# Mutations at an antibody interface

The target is a Pseudomonadota protein annotated as RNA signal recognition particle.

Target sequence: MAYIDIFVAPVPSANREQYKKHCEIAAKLFKEYGAQDVVQCWGDDVPEGKVTSFPMAVKLKEGETVSSGWLIWPDKATRDAGMGKMMEDPRMQPDVNPMGFDGQRMIFGGFKNILES

Starting antibody Fv, with heavy chain (HC) and light chain (LC) each numbered sequentially: VH: QVQLVESGGGVVRPGRSLRLSCAASGFTFSFSSMNWVRQAPGKGLEWVAYIFSPTNTTYYRDSVKGRFTISRDDSKNTLYLQMNSLRTEDTAVYYCARGVYKKSKSGLLLSQMAVWGLGTTVTVSS VL: DIVMTQSPLSLSVTPGEPASISCRSSQSLDYLSWLTRLDWYLQKPGHSPQLLIYLASNRDSGVPDRFSGSGSGTEYTLKISRVEAEDVGVYYCMQSYKFPYTFGQGTKLEIK

Computed backbone of the complex, before any changes:
């Protein structure tokens, strides 16, 4: 069964190109470590919300854009091993691959597929 | 059980070479990052070198760069530190150390130096 | 290079009393919210260093719960709620945020 990671991050709008470069390197590494698909998106029509929203969830500041993305893994075992290798890979260190955003406000989670239509 | 045992230390004159070995047991060597850390007599800990298992990518502290080479042999489950052009300031106990992945409610966690060897002593003196 | 500064450099503690060791980094060690790249080590007399706390606040396996780590950004603290005789040794903080990895100067803990 496929296993999915979903990310949401607040990115300074002026840093879109630096963020894209970061994501390109990260996507290459995720695929090297067994991810089947890596998608990164730039916020376009993201509601501000009243009770909750993507902007609220990442404590979005003035001048920032919500970014989201997902990873598809063949199974949880592959995902756990791949995420471990990502955390250790020196090509992901901040002076080698700068994030361009505040990583403290990024949220993520792993999800099991429970419905396909 | 995970164990790391260093060997190859000794007393040498400046300008000479030594090769340190770190024999590992109780884990698959090819999937671990490894470090060398040294401690001069009466001094604190000082990181020396790092090797990343999947790519054999290496990093060194500036004072040893070009003189020391970290490497590994997966068939022998052994980490090496080739030390050339030794100087008196390289005198220290040398430790190898490995990283460990840990799972928690917060996510996947990495400890860079969770397991340490016993150390091997290198003395460089004229 | 990231400079790690520990204080105090030595402590003398009566058994059963608390101890606190601070570590300051020359730049933030925060990365992702659960991956603050700061570890604590204990080196007992005549022994190799051993991991106590990793990623600022996680106790290593087998470490007593009287040890706790906290902090973020540039300021970190290791606390021992009730010091025991076996806690004697030198405590080091270390950053693994970027190469070169660097240690603090060490804090020597002694029993009064």
């Amino acid at each position: 069964m496929a296993y999915i990671d979903i990310f949401v991050a607040p990115v300074p709008s002026a840093n879109r190109e630096q963020y894209k470069k970061h994501c390109e390197i990260a996507a290459k590494l995720f695929k090297e470590y067994g991810a089947q698909d890596v998608v990164q998106c730039w916020g376009d029509d993201v509601p501000e919300g009243k009770v909750t929203s993507f902007p609220m969830a990442v404590k979005l500041k003035e001048g920032e854009t919500v970014s989201s993305g997902w990873l598809i893994w063949p199974d949880k075992a592959t995902r756990d091993a791949g995420m471990g290798k990502m955390m250790e890979d020196p090509r992901m260190q901040p002076d080698v691959n700068p994030m361009g955003f505040d990583g403290q406000r990024m949220i993520f989670g792993g999800f099991k597929n429970i419905l396909e239509s | 059980q995970v164990q790391l045992v260093e060997s190859g230390g000794g007393v040498v004159r400046p300008g000479r070479s030594l090769r340190l070995s770190c024999a590992a047991s109780g884990f698959t060597f090819s999937f671990s990052s490894m470090n060398w850390v040294r401690q001069a007599p009466g001094k604190g800990l000082e990181w020396v070198a790092y090797i990343f298992s999947p790519t054999n990518t290496t990093y060194y502290r500036d004072s040893v760069k070009g003189r020391f080479t970290i490497s590994r042999d997966d068939s022998k489950n052994t980490l090496y530190l080739q030390m050339n052009s030794l100087r008196t300031e390289d005198t220290a106990v040398y430790y190898c150390a490995r990283g460990v992945y840990k799972k928690s409610k917060s996510g996947l966690l990495l400890s860079q130096m969770a397991v340490w060897g016993l150390g091997t002593t290198v003395t460089v003196s004229s | 290079d990231i400079v790690m500064t520990q204080s105090p450099l030595s402590l003398s503690v009566t058994p059963g009393e608390p101890a606190s060791i601070s570590c300051r980094s020359s730049q933030s060690l925060d990365y992702l919210s659960w991956l603050t790249r700061l570890d604590w080590y204990l080196q007992k007399p005549g022994h190799s260093p051993q991991l106590l706390i990793y990623l600022a606040s996680n106790r290593d396996s087998g470490v007593p719960d009287r040890f706790s780590g906290s902090g973020s950004g540039t300021e970190y603290t290791l606390k021992i709620s009730r010091v025991e005789a076996e806690d004697v040794g030198v405590y080091y903080c270390m950053q693994s945020y970027k190469f070169p990895y660097t240690f603090g100067q060490g804090t020597k803990l002694e029993i009064k």

All structures and binding effects here come from computed models, and none is measured.

## The third CDR loops and their neighbours

The first variant is HC Y101F. The tyrosine lies against target Gly84 and hydrogen-bonds to its backbone and to Glu88. Predicted binding strength seems level with the running best, the starting design, which is kept. Phenylalanine loses both bonds but rests on target Met83 and Gly84, so packing may compensate.

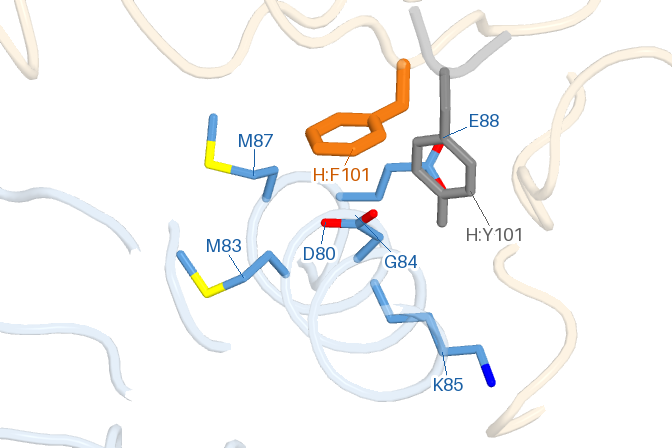
HC Y101F near target Met83, Gly84 and Glu88, with the old side chain gray, the new one orange and target residues blue. Only one of the repeated predictions is pictured each time, with dashes for its possible hydrogen bonds; a bond that most other predictions lack is treated as absent in the text.

Next come HC F52K, HC Y101G and LC S33A together. HC Phe52 covers target Glu88, Asp89 and Pro90, HC Tyr101 holds Gly84 and Glu88, and LC Ser33 touches Gln104. Set against the running best, this variant is predicted to be a far weaker binder. No reliable pose emerges. Losing two aromatic rings is a plausible cause, though the mutations cannot be separated.

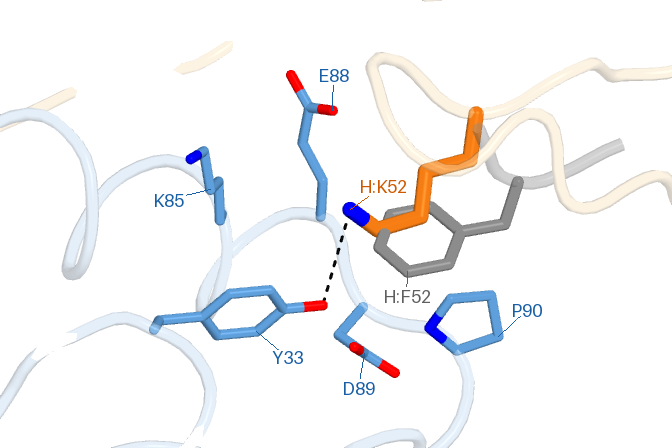
HC F52K near target Glu88, Asp89 and Pro90.

LC K98E reverses the charge of a lysine lying against target Asp95. Predicted affinity is compromised. The glutamate leaves Asp95 and only grazes target Gln93, suggesting repulsion between the two carboxylates.

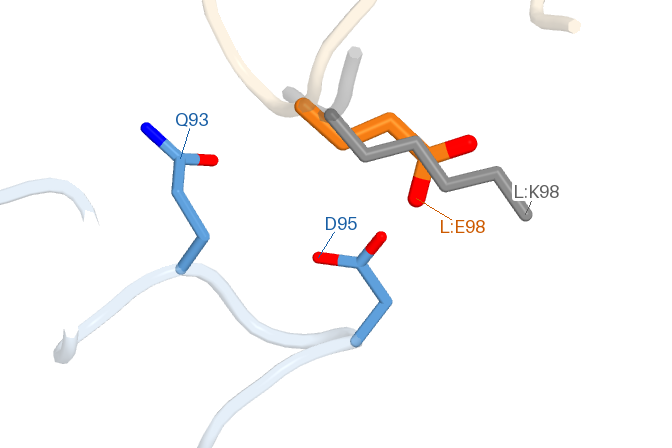
LC K98E near target Gln93 and Asp95.

HC T55W replaces a threonine that just reaches target Arg91. The mutation is expected to make the binder far inferior to the running best. The complex has no dependable pose, so contacts offer no explanation; perhaps the indole is too bulky for this part of CDR-H2.

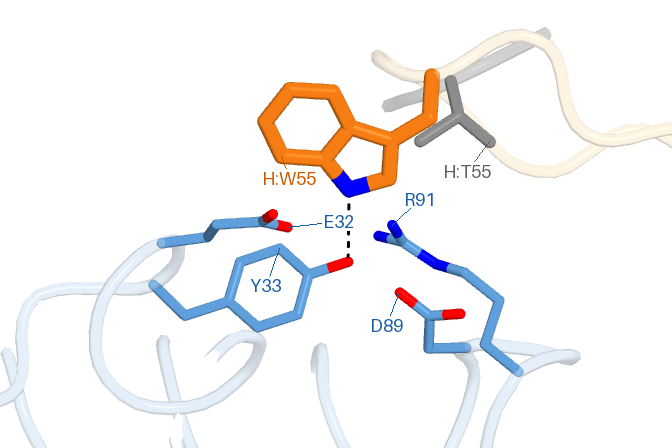
HC T55W near target Glu32, Tyr33 and Arg91.

## CDR-L1 and target Gln104

LC L32S changes a leucine that sits against target Gly103 and Met106 and bonds through its backbone to Gln104. Modelled binding strength seems lower than for the running best. Serine only brushes Gly103 and Gln104, and a new bond from LC Asp30 to Gln104 apparently cannot replace the lost packing and backbone bonding.

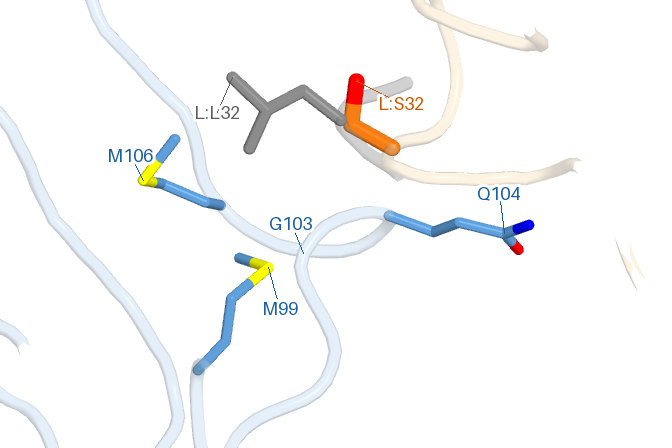
LC L32S near target Gly103, Gln104 and Met106.

Another variant combines HC L108E, LC Y31Q and LC S33T. HC Leu108 contacts target Asp80 and Met83. LC Tyr31 rests on target Pro94 and Met99 and hydrogen-bonds with Met92 and Gln104, which LC Ser33 also touches. Against the running best, the variant is a weaker binder in the prediction. HC Glu108 keeps Met83 and LC Thr33 bonds to the Gln104 backbone, but LC Gln31 merely skims target Met87. Putting polar groups on a largely hydrophobic surface may be the cost.

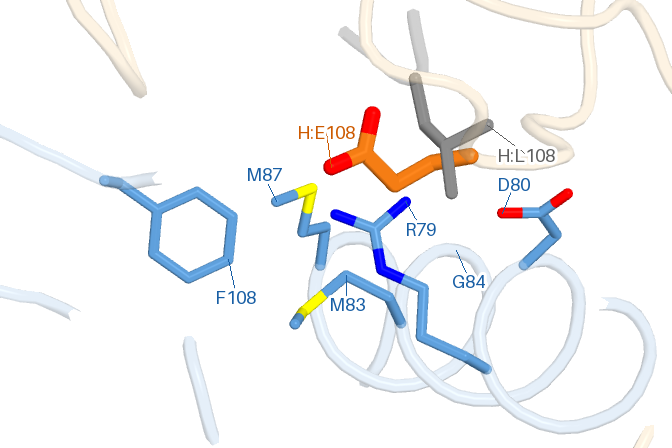
HC L108E near target Asp80, Met83 and Phe108.

## Along target Glu88 to Asp95

HC S33R replaces a serine whose backbone and hydroxyl both bond to target Glu88. Computed affinity is compromised. Arginine lies against Glu88 and forms a salt bridge, but both original bonds disappear. A small, well-placed donor seems to suit this position better than a long, charged one.

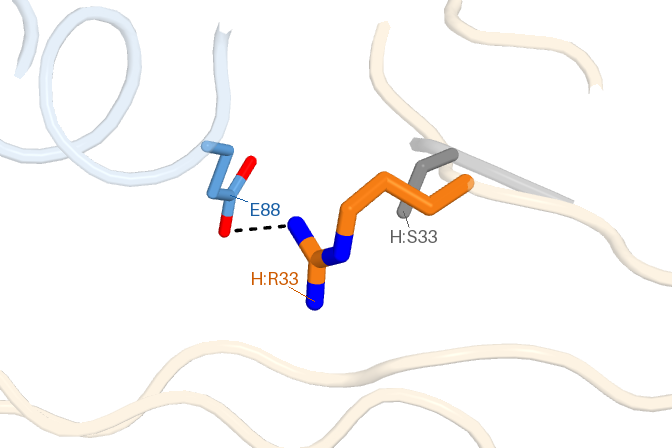
HC S33R beside target Glu88.

LC K98V again changes the lysine beside target Asp95. It is expected to leave the binder on par with the running best, and it is not carried forward. Valine settles against target Pro94, suggesting that the positive charge is dispensable.

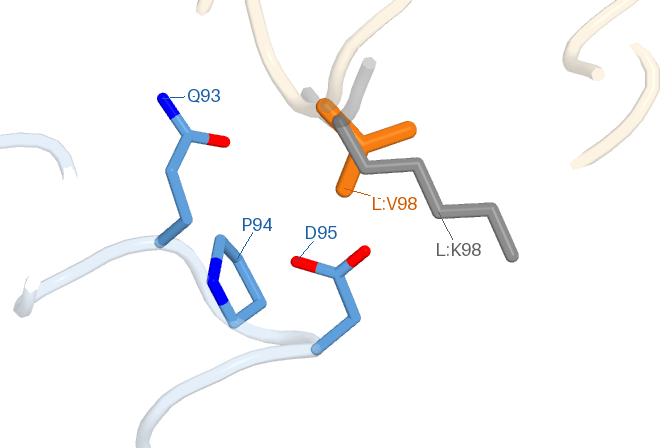
LC K98V near target Gln93, Pro94 and Asp95.

HC F52R, HC L109W and LC Y31T arrive together. HC Phe52 spans target Glu88 to Pro90, HC Leu109 grazes Met87, and LC Tyr31 engages Met92, Pro94, Met99 and Gln104. Predicted binding strength seems far lower than for the running best. The pose is too uncertain to interpret. As in the variant containing HC F52K, two interface aromatics are lost, which may explain the drop.

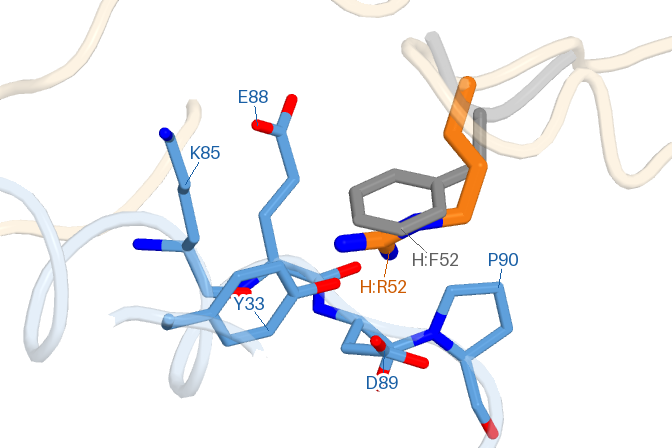
HC F52R, laid onto the earlier design's pose, near target Glu88, Asp89 and Pro90.

## Around target Lys85, Met87 and Glu88

LC R37W replaces an arginine that hydrogen-bonds to the backbone of target Met87. Set against the running best, this variant is predicted to be a stronger binder, and it becomes the new running best. Tryptophan makes only glancing contact with Met87, so the contacts do not explain the gain.

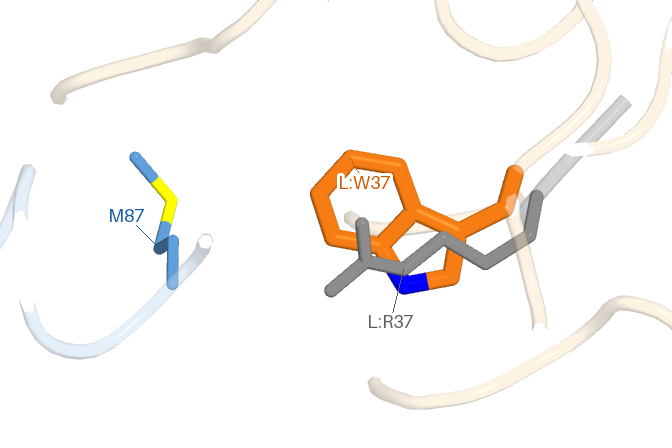
LC R37W beside target Met87.

On that background come HC S53I, LC L35G and LC Y101N. The HC Ser53 backbone bonds to target Lys85, LC Leu35 leans on Met87, and LC Tyr101 just reaches Gln93. Predicted affinity is severely compromised. No trustworthy pose remains; added bulk in CDR-H2 or lost LC packing could be responsible.

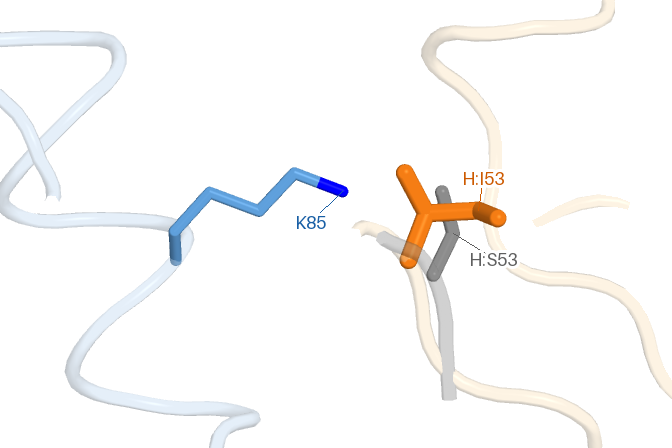
HC S53I beside target Lys85.

HC G99N adds a side chain where glycine has no lasting target contact. The mutation is expected to make the binder superior to the running best, and it is carried forward. Asparagine hydrogen-bonds to target Glu88, while HC Leu109 gains contact with Asp80. The likely benefit is another neutral donor for the Glu88 carboxylate.

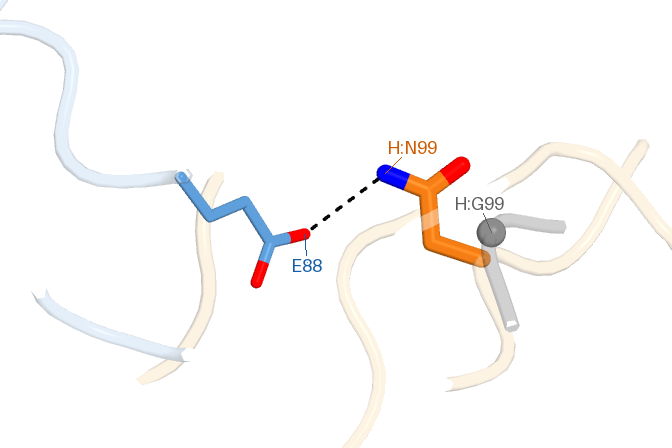
HC G99N beside target Glu88.

## Around target Pro90 and Pro94

The next variant carries HC T57S, LC L35V and LC K98I. In the running best, HC Thr57 rests on target Pro90, while LC Leu35 only brushes Met87 and LC Lys98 skims Gln93 to Asp95. Computed binding strength seems higher than for the running best, and all three mutations are kept. HC Ser57 eases away from Pro90, LC Val35 fits against Met87, and LC Ile98 covers Pro94 and Asp95. HC Pro54 also meets target Tyr33, and LC Phe99 reaches Pro90. Closer hydrophobic packing probably helps, but no single mutation can be credited.

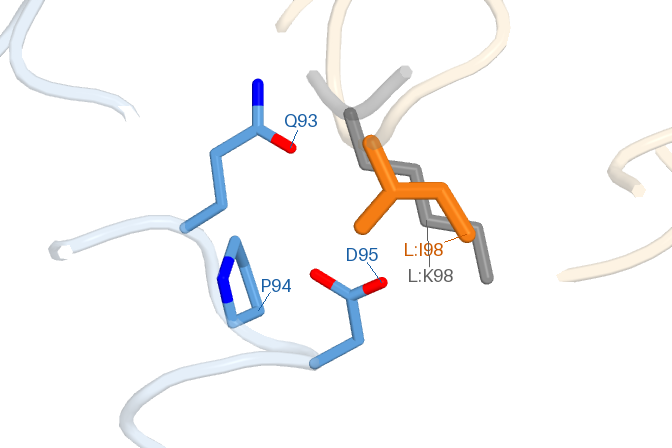
LC K98I near target Gln93, Pro94 and Asp95.

HC Y50A, HC S53D and LC I98R follow. HC Tyr50 lightly touches target Glu88 and Pro90, HC Ser53 bonds to Lys85, and LC Ile98 covers Pro94 and Asp95. Compared with the running best, the variant is modelled as a far weaker binder. HC Asp53 gains a salt bridge to Lys85, but HC Ala50 has no stable contact and LC Arg98 only grazes target Gln93. The lost packing apparently outweighs the ion pair.

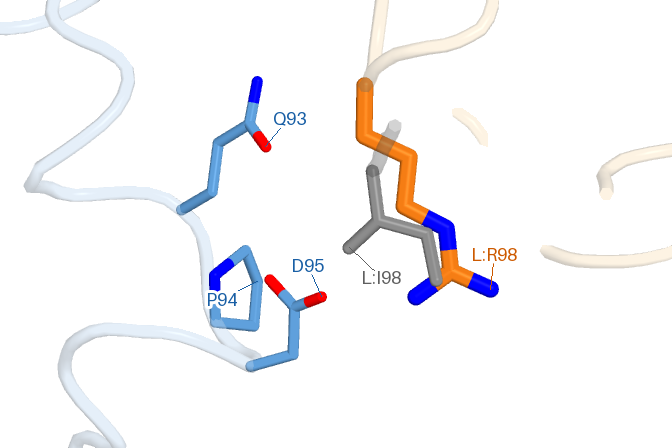
LC I98R near target Gln93, Pro94 and Asp95.

Consider HC Y50R with HC L108Q and LC Y31M. HC Tyr50 skims target Glu88 and Pro90, HC Leu108 now lies against Met83 and Phe108, and LC Tyr31 against Met87, Pro94 and Met99. Predicted affinity is compromised. HC Arg50 forms a salt bridge to Glu88 while HC Asn99 loses its bond there. HC Gln108 scarcely reaches target Arg79 and Phe108, and LC Met31 keeps only Met87. Competition for Glu88 and thinner packing may both contribute.

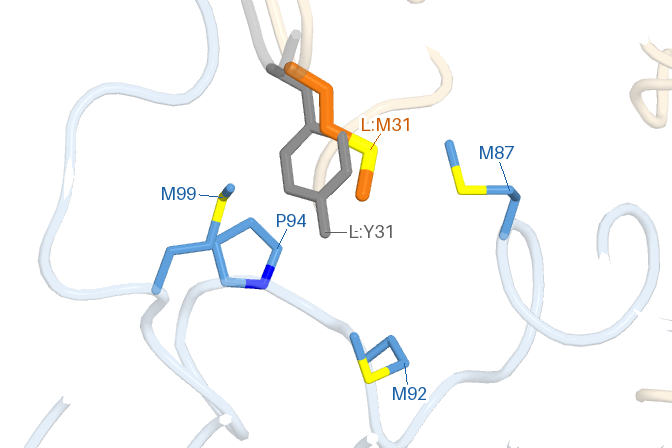
LC Y31M near target Met87, Pro94 and Met99.

LC Y31W alone enlarges the ring lying on target Met87, Pro94 and Met99. It is expected to leave the binder on par with the running best, so tyrosine stays. Tryptophan loses Pro94 but retains both methionines, suggesting that either ring can serve.

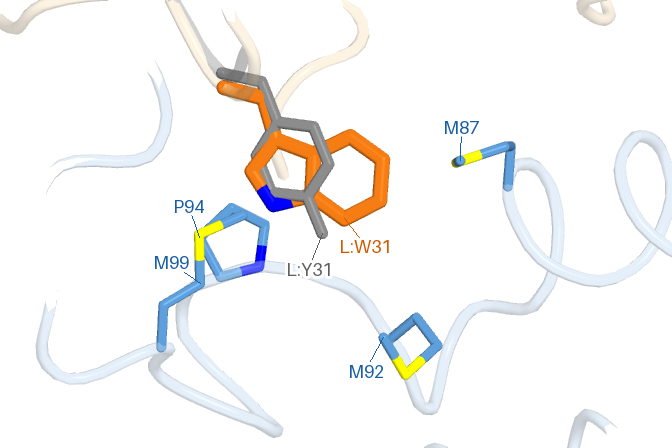
LC Y31W near target Met87, Pro94 and Met99.

## The whole interface

The overall best design carries HC T57S, HC G99N, LC L35V, LC R37W and LC K98I. Its modelled interface is confident, and it is predicted to bind far better than the start.

Final sequence: VH: QVQLVESGGGVVRPGRSLRLSCAASGFTFSFSSMNWVRQAPGKGLEWVAYIFSPTNSTYYRDSVKGRFTISRDDSKNTLYLQMNSLRTEDTAVYYCARNVYKKSKSGLLLSQMAVWGLGTTVTVSS VL: DIVMTQSPLSLSVTPGEPASISCRSSQSLDYLSWVTWLDWYLQKPGHSPQLLIYLASNRDSGVPDRFSGSGSGTEYTLKISRVEAEDVGVYYCMQSYIFPYTFGQGTKLEIK

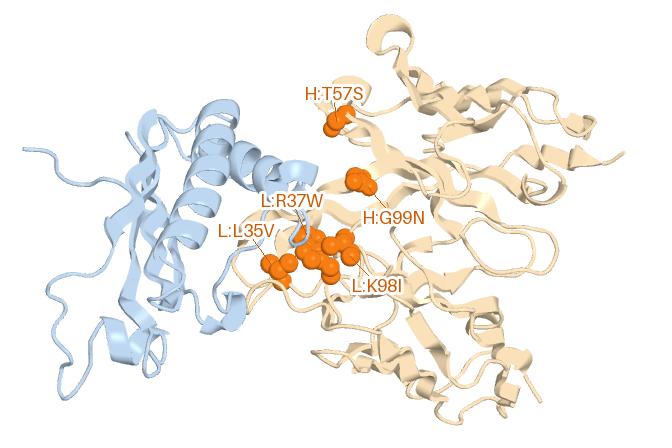
The final complex, with the target pale blue, the binder pale orange and side chains that differ from the start as orange spheres.

The predictions favor surrounding target Glu88 with neutral hydrogen-bond donors: HC Ser33, Asn99, Tyr101 and Ser111, although the tyrosine's hydroxyl appears dispensable in the starting design.

Elsewhere they favor hydrophobic cover. Aromatic HC Phe52, HC Tyr59 and LC Phe99 meet target Pro90, while LC Tyr97 and Ile98 meet Pro94. A large aromatic at LC position 31 spans target Met87 and Met99. Aliphatic HC Leu108, HC Leu110, LC Leu32 and LC Val35, together with LC Trp34, cover the target's methionine-rich surface and Phe108. Tryptophan is preferred to arginine at LC position 37, for unclear reasons.

The predictions disfavor an acid at LC position 98, tryptophan at HC position 55, serine at LC position 32, and combinations that strip away aromatic or aliphatic contacts. A new salt bridge is not enough: every variant that gains one to target Glu88 or Lys85 also gives up other contacts and is predicted to bind more weakly.